# Fitting a minibinder to a resolvase helix-turn-helix domain

A phenylalanine on a long helix formed the most distinctive landmark of this site, with a leucine-rich stripe beside it and a second greasy patch farther along the chain. The target was the helix-turn-helix domain of a resolvase from *Blautia wexlerae*, and the binder was a three-helix protein of 63 residues.

Target sequence: MKAQLKNSRNISFLNSLEERCAALENEKKCLEEYKVFLENEVKELKFQIEGYENHFQELGKTLEKSSDYYIKTIKELQEENRKLWSSSSHNNRNAGRKKNNEEIRKRYLTFCSLMKKKTSMKDIMEIMQISRSTYYRFLKEYKIKSEDLMRN

Starting binder: SKKLIRKLRSAMLDFITDPSEENKEALYEAMKEIKESGDIEALRQAIKLMEIFQRIHRRAQHQ

A model of the two together, with the target as the first chain:
């Protein structure tokens, strides 16, 4: 009677150990699969980073060539304009200024430079970080001042 | 990251307004800081700004 109960306890204990071992093996398999998934994700991210770095370097080379061209070309045009304008004078009207007005004026002058380069609205709004309403406010002022210069 | 991009954008706008060797050097310094930072989000945003910069100057070259 005691031997039968002891054998029954031993069989139940061994079955419990088999269930625990199976659970651990399944957990190990799941963790191995997750590890492989993460390794592949890291590999993909490294590939994307390398692509960004290469693209950035290529844009940098292009930017260097264009900036050197603009410095040379702008200096030549500025010198030619100086010779042409040596016999004329410009009236610069200065309105009273506050610190806020000075920063707004700088942004407007940058806007005018971009308009002279025929930059799209989308690109102007993005590079200057301005709203559509601010863009049209600057555009309205730009058109008015351009018309005044043409009349004079 | 935001500081890096603001510096690059400001340097680009300064060069667009006044293309000088000084402003060119400031522009390249801002680009170098982004590359050296290891900040991938800053790098992605810098690529976007540099593509805009390239479009701006390509159109001016054809005028």
């Amino acid at each position: 009677m005691k031997a039968q109960l002891k054998n029954s306890r031993n069989i139940s204990f061994l079955n419990s150990l088999e269930e625990r071992c199976a659970a651990l093996e399944n957990e190990k398999k799941c963790l191995e699969e997750y590890k492989v998934f993460l390794e592949n994700e890291v590999k993909e991210l490294k590939f994307q980073i390398e692509g960004y770095e290469n693209h950035f370097q290529e844009l940098g080379k292009t930017l260097e060539k264009s900036s050197d061209y603009y410095i040379k070309t702008i200096k030549e045009l500025q010198e030619e304009n100086r010779k042409l304008w040596s016999s004329s004078s410009h009236n610069n009207r200065n309105a009273g200024r506050k610190k806020n007005n000075e920063e707004i004026r700088k942004r407007y002058l940058t806007f005018c430079s971009l308009m002279k380069k025929k930059t799209s609205m989308k690109d102007i709004m993005e590079i200057m970080q301005i709203s559509r309403s601010t863009y049209y406010r600057f555009l309205k002022e730009y058109k008015i001042k351009s018309e005044d210069l043409m009349r004079n | 990251s935001k500081k890096l991009i603001r510096k690059l954008r400001s340097a680009m706008l300064d060069f667009i307004t006044d293309p000088s060797e000084e402003n060119k050097e400031a522009l390249y310094e801002a680009m170098k800081e982004i590359k050296e930072s290891g900040d991938i989000e800053a790098l992605r945003q810098a690529i976007k700004l540099m593509e805009i910069f390239q479009r701006i100057h390509r159109r001016a070259q054809h005028q």

All structures and binding outcomes here were computed, and none was tested by experiment. Each design was made from the best design so far and compared with it. Substitutions always refer to the binder.

## The contacts of the first two helices

Predicted affinity for the variant with Ile16Tyr, Ser20Tyr, Ile34Val and Leu49Val fell sharply, and no reliable pose emerged. Ile16 had rested on target Leu114, while the other three had made little contact. A tyrosine may have been too bulky there, though simultaneous substitutions cannot be judged separately.

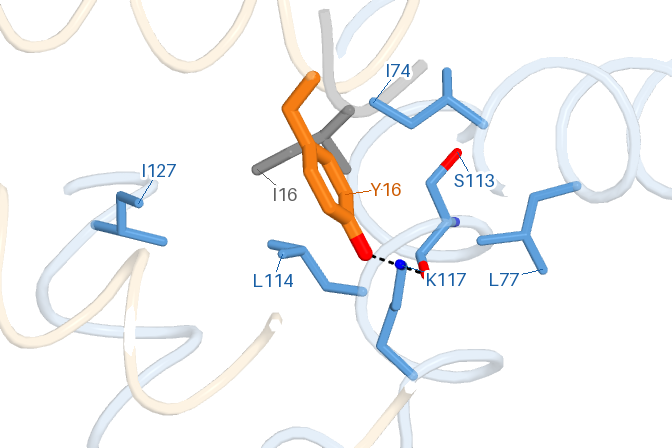
Ile16Tyr near target Leu114, Lys117 and Ile127, with the old side chain gray, the new one orange and target residues blue. Each close-up shows one of several predicted models, with close polar atoms joined by dashes; a bond that most other predictions lack is treated as absent in the text.

Under Pro19Ile and Met31Glu, modelled affinity dropped steeply. Pro19 had touched target Ile74 from a loop, and Met31 had covered target Phe56 and Leu63. The complex became uncertain, plausibly because burying a carboxylate against those greasy residues is costly.

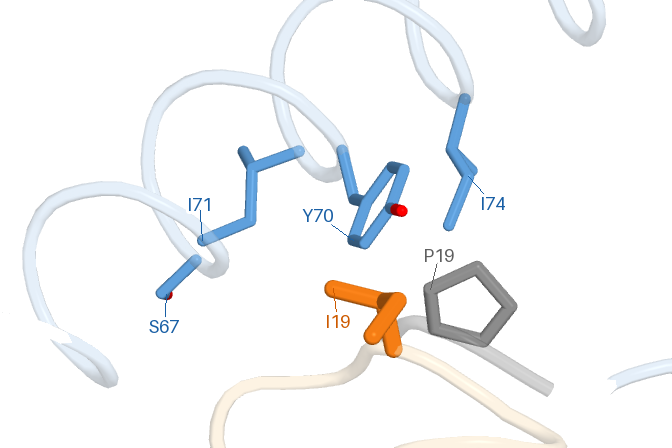
Pro19Ile beside target Tyr70, Ile71 and Ile74.

Arg9Gln, Lys24Gln, Tyr28Thr and Glu51Leu were together likely to be very detrimental to binding. The original residues had hydrogen-bonded to the target's Ile127 backbone, paired with Asp68, and hydrogen-bonded to Ser67 and His55, respectively. With all these polar anchors altered, the binder had no dependable placement.

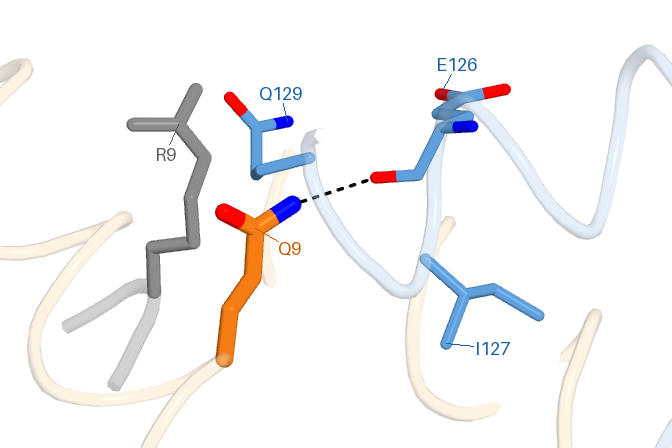
Arg9Gln near target Glu126, Ile127 and Gln129.

The next design carried Tyr28Asn and Glu51Phe, and the predicted outcome was a decline. Tyr28 had lain across target Leu63 and Glu64, whereas asparagine only grazed Phe56 in a shifted pose. Phe51 leaned on target Tyr52, giving up the hydrogen bond to His55. Binder Met12, Thr17 and Pro19 also lost contacts, so the disturbance spread well beyond the substituted positions.

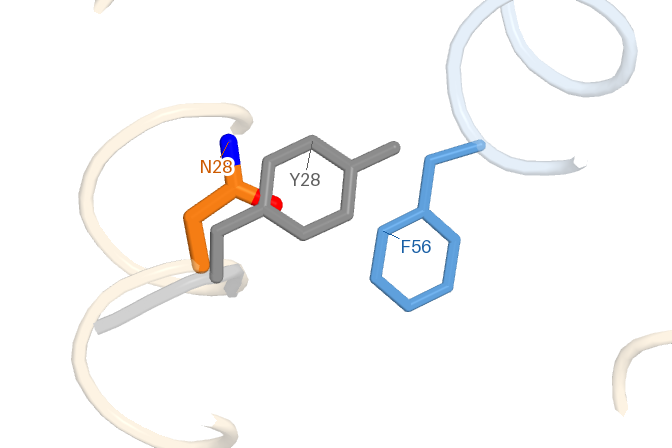
Tyr28Asn near target Phe56, with the old binder laid onto the new pose.

## The two hydrophobic patches and their rims

Computed binding with Arg9Val, Ile40Tyr, Ile47Lys and Gln54Tyr worsened greatly, leaving the pose unresolved. Ile47 had nestled among target Tyr52, His55 and Phe56, rings that probably suited a hydrocarbon better than a charge. Ile40 and Gln54 had touched target Ile49 and Thr62, and valine could not reproduce Arg9's hydrogen bond.

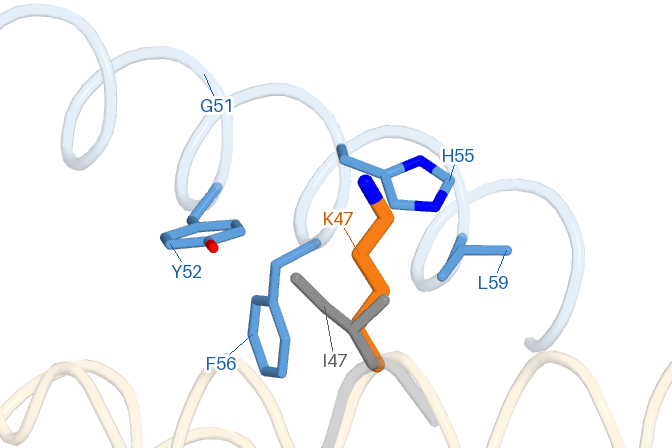
Ile47Lys among target Tyr52, His55 and Phe56, overlaid on the earlier pose.

The Leu13Trp, Glu21Arg, Lys24Arg and Lys48Arg substitutions greatly reduced predicted affinity. Removing Glu21's negative charge near target Asp68 looked sensible, and the lysine swaps preserved charge, yet no trustworthy complex formed. Leu13 had fitted against target Thr110, Ile127 and Met128, where tryptophan may have lacked room.

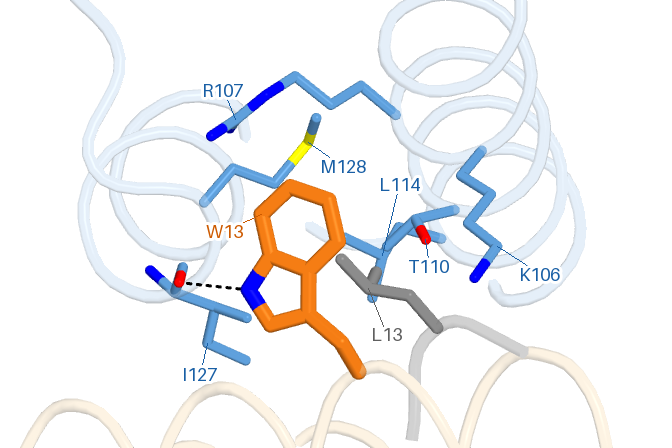
Leu13Trp near target Thr110, Leu114, Ile127 and Met128.

Predicted affinity for the Leu13Trp and Lys24Pro variant went far down, again without a settled pose. The repeat did not isolate tryptophan, because proline removed the salt bridge to target Asp68 and could also have distorted the second helix.

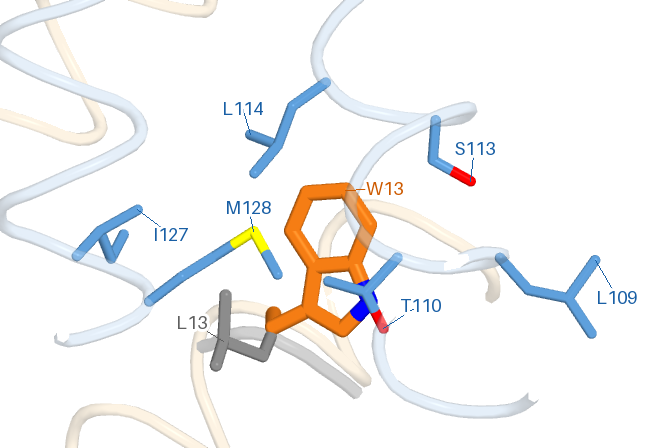
Leu13Trp near target Thr110, Ile127 and Met128, overlaid on the earlier pose.

Under Ala46Ile and Ile56Gln, expected affinity plunged and the binder's position became unclear. Ala46 had sat against target Phe56, perhaps with no space for branching. Ile56 had packed against target Leu114, Lys117 and Thr119, where an amide would offer less nonpolar surface.

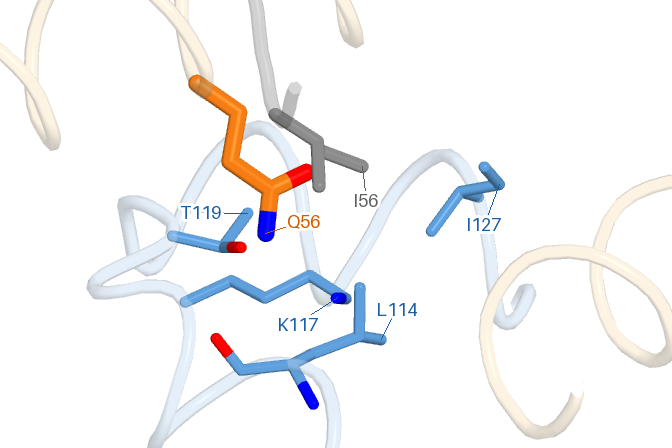
Ile56Gln among target Leu114, Lys117, Thr119 and Ile127, overlaid on the earlier pose.

Arg9Met, Phe15Leu, Met50Ile and Gln54His were predicted to harm binding severely, and yielded no convincing arrangement. Phe15 had touched target Ser67 and Ile71, and Met50 had touched Phe56 and Leu59. Both replacements stayed hydrophobic, so shape may have mattered, as may the loss of Arg9's hydrogen-bonding tip.

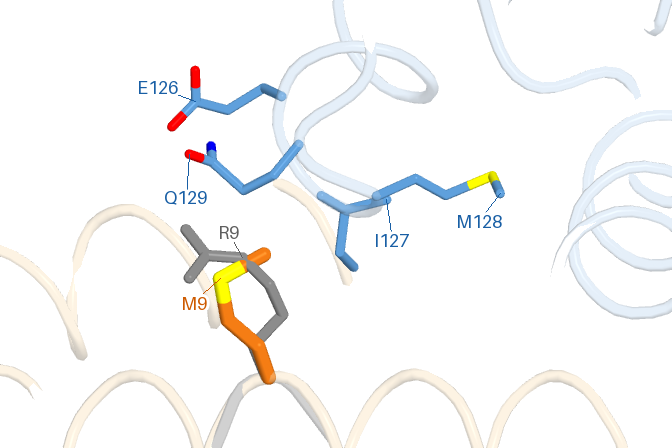
Arg9Met near target Ile127 and Gln129, overlaid on the earlier pose.

Another design combined Ile16Phe, Met31Lys, Met50Glu and Gln61Phe, with a steep computed decline. Both methionines facing target Phe56 became charged, a likely mismatch for that ring. Aromatics also replaced the residues touching target Leu114 and Tyr70, but the pose was too doubtful to show their effects.

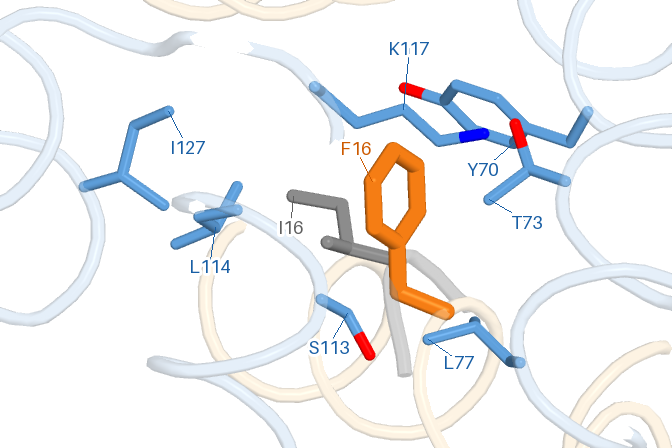
Ile16Phe near target Tyr70, Leu114 and Lys117.

## The face of the third helix

Modelled binding with Ala46Leu, Ile52Gly, Ile56Phe and Gln63Met worsened markedly, with no credible pose. Glycine removed the side chain lying against target Asp123, Glu126 and Ile127, and tends to loosen helices. Positions 46 and 56 both grew, possibly crowding target Phe56 and Leu114, while Gln63 had touched target Lys118.

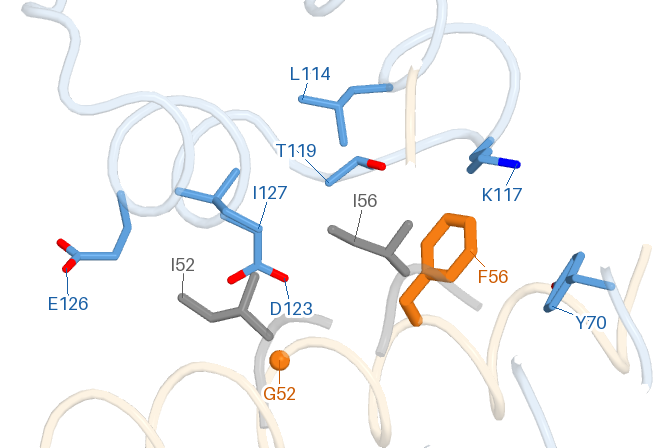
Ile56Phe and Ile52Gly near target Leu114, Asp123 and Ile127, overlaid on the earlier pose.

The Glu21Asn, Ile40Tyr, Lys48Val and Met50Arg substitutions strongly reduced predicted affinity. Here a pose survived. Arg50 hydrogen-bonded to target His55 and still touched Leu59, but both it and binder Ile47 lost contact with Phe56. The other three new residues made no lasting contact, and binder His57 lost its hydrogen bond to target Tyr70. New polar bonds apparently did not repay the lost packing.

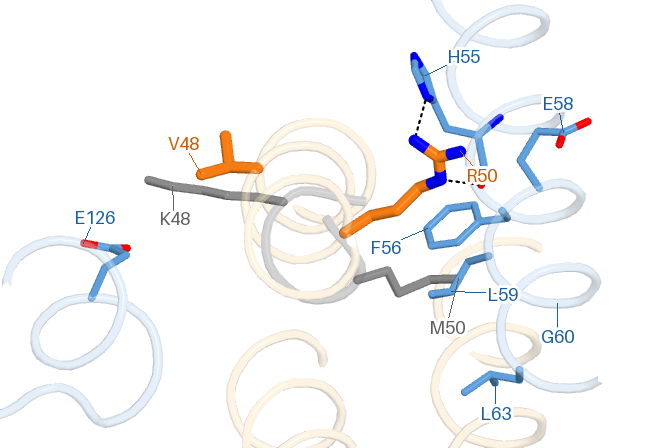
Met50Arg and Lys48Val with target His55, Phe56, Leu59 and Glu126.

Predicted affinity for the Arg9Asn and Leu43Phe variant fell a long way, and its placement was unreliable. Leu43 had lain against target Tyr52, Glu53 and Phe56. A rigid ring may have fitted poorly there, or asparagine may have been too short to reach target Ile127.

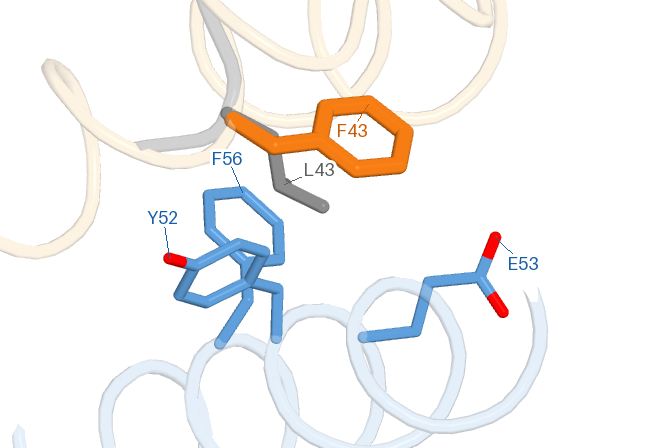
Leu43Phe beside target Tyr52, Glu53 and Phe56, overlaid on the earlier pose.

Under Arg9Gln, Lys24Glu, Met50Ile and Gln63Pro, computed affinity dropped heavily, with no well-defined complex. Glu24 put a negative charge where lysine had paired with target Asp68, inviting repulsion. The others altered contacts with target Ile127, Phe56 and Lys118.

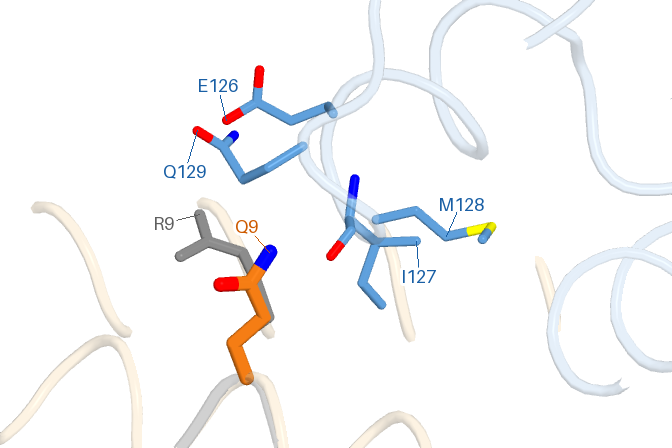
Arg9Gln near target Glu126, Ile127 and Gln129, overlaid on the earlier pose.

Leu43Lys with His57Gln was likely to be beneficial for binding, and both were carried forward. The pose shifted, and Gln57 exchanged histidine's contacts with target Tyr70 for packing on Thr62 and hydrogen bonds to Ser66 and Lys117. Lys43 kept only the contact with target Tyr52. Binder Lys24 gained a salt bridge to target Glu64, and Glu21 moved away from Asp68. Better polar pairing may explain the gain, although neither substitution was tested alone.

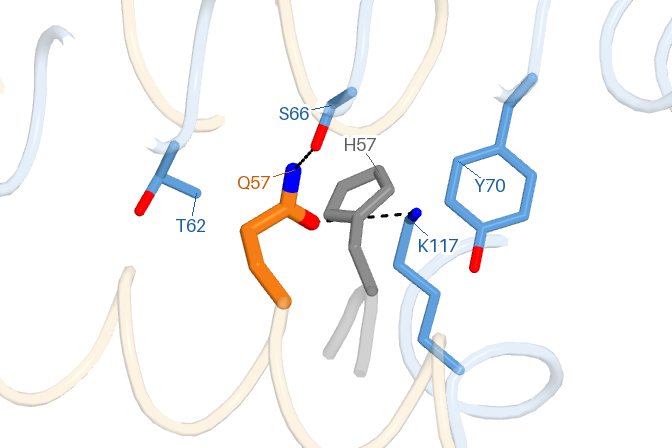
His57Gln among target Thr62, Ser66, Tyr70 and Lys117.

## Across the binder's three helices

The new best design so far received Arg9Leu, Leu13Ala, Ile47Leu and Ala60Phe, and the predicted outcome was a large decline. The pose could no longer be trusted. Shortening positions 9 and 13 probably stripped packing from target Ile127. Ile47 had touched target Tyr52 and His55, and Ala60 had lain against Lys117, perhaps too closely for a ring.

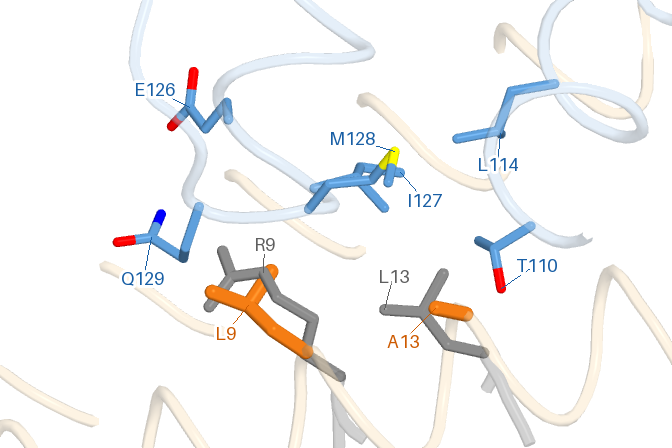
Arg9Leu and Leu13Ala near target Thr110, Ile127, Met128 and Gln129.

Predicted binding with Tyr28Leu, Met31Tyr, Phe53Gln and Arg59Asn improved, and all four were kept. In another shifted pose, Tyr31 packed against target Phe56, Gly60 and Leu63 and hydrogen-bonded to the Phe56 backbone. Glycine's lack of a side chain plausibly made room for the ring. Leu28 gave up tyrosine's hydrogen bonds but packed against target Leu63 and Glu64. Gln53 only brushed target Leu63, largely losing phenylalanine's packing, while Asn59 bonded to the target's Lys118 backbone, which arginine had merely grazed. Binder Phe15 moved onto target Ser67, Tyr70 and Ile71. The credit belonged to the combination.

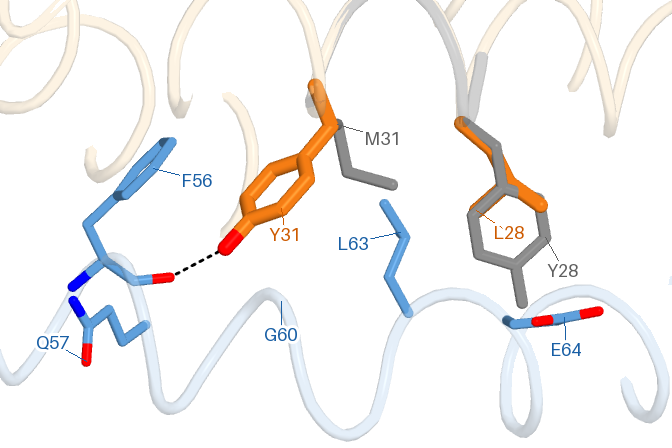
Met31Tyr and Tyr28Leu near target Phe56, Gly60, Leu63 and Glu64, with the old binder laid onto the new pose.

## The whole interface

That design was the best overall, with a confidently modelled interface and far better predicted binding than the start. It carried Tyr28Leu, Met31Tyr, Leu43Lys, Phe53Gln, His57Gln and Arg59Asn. In its pose, Lys43 formed a salt bridge with target Glu53, and Gln57 rested on target Tyr70.

Final binder: SKKLIRKLRSAMLDFITDPSEENKEALLEAYKEIKESGDIEAKRQAIKLMEIQQRIQRNAQHQ

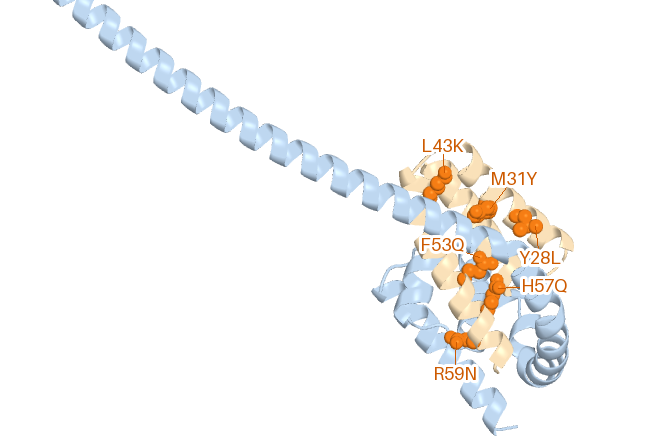
The final complex, with the target pale blue, the binder pale orange and the side chains that differ from the start as orange spheres.

The predictions favored uncharged cover for target Phe56, Leu59 and Leu63: tyrosine at binder position 31, leucine at 28, small Ala46, Ile47 and flexible Met50. At the second patch, they favored keeping aliphatic Leu13, Ile52 and Ile56 against target Leu114, Ile127 and Met128, with long Arg9 alongside. Between the patches, binder Phe15 and Pro19 covered target Tyr70 and Ile71.

Around the rims, the favored design paired binder Lys24, Lys43 and Arg55 with target Asp68, Glu53 and Asp123, and offered hydrogen bonds from Glu51 to His55 and from Asn59 to the Lys118 backbone.

The predictions disfavored designs with charges at binder positions 31, 47 or 50, extra bulk at 13, 16 or 46, or replacements of Arg9, Lys24 or Ile56. Because every substitution came with others, these remain inferences about combinations.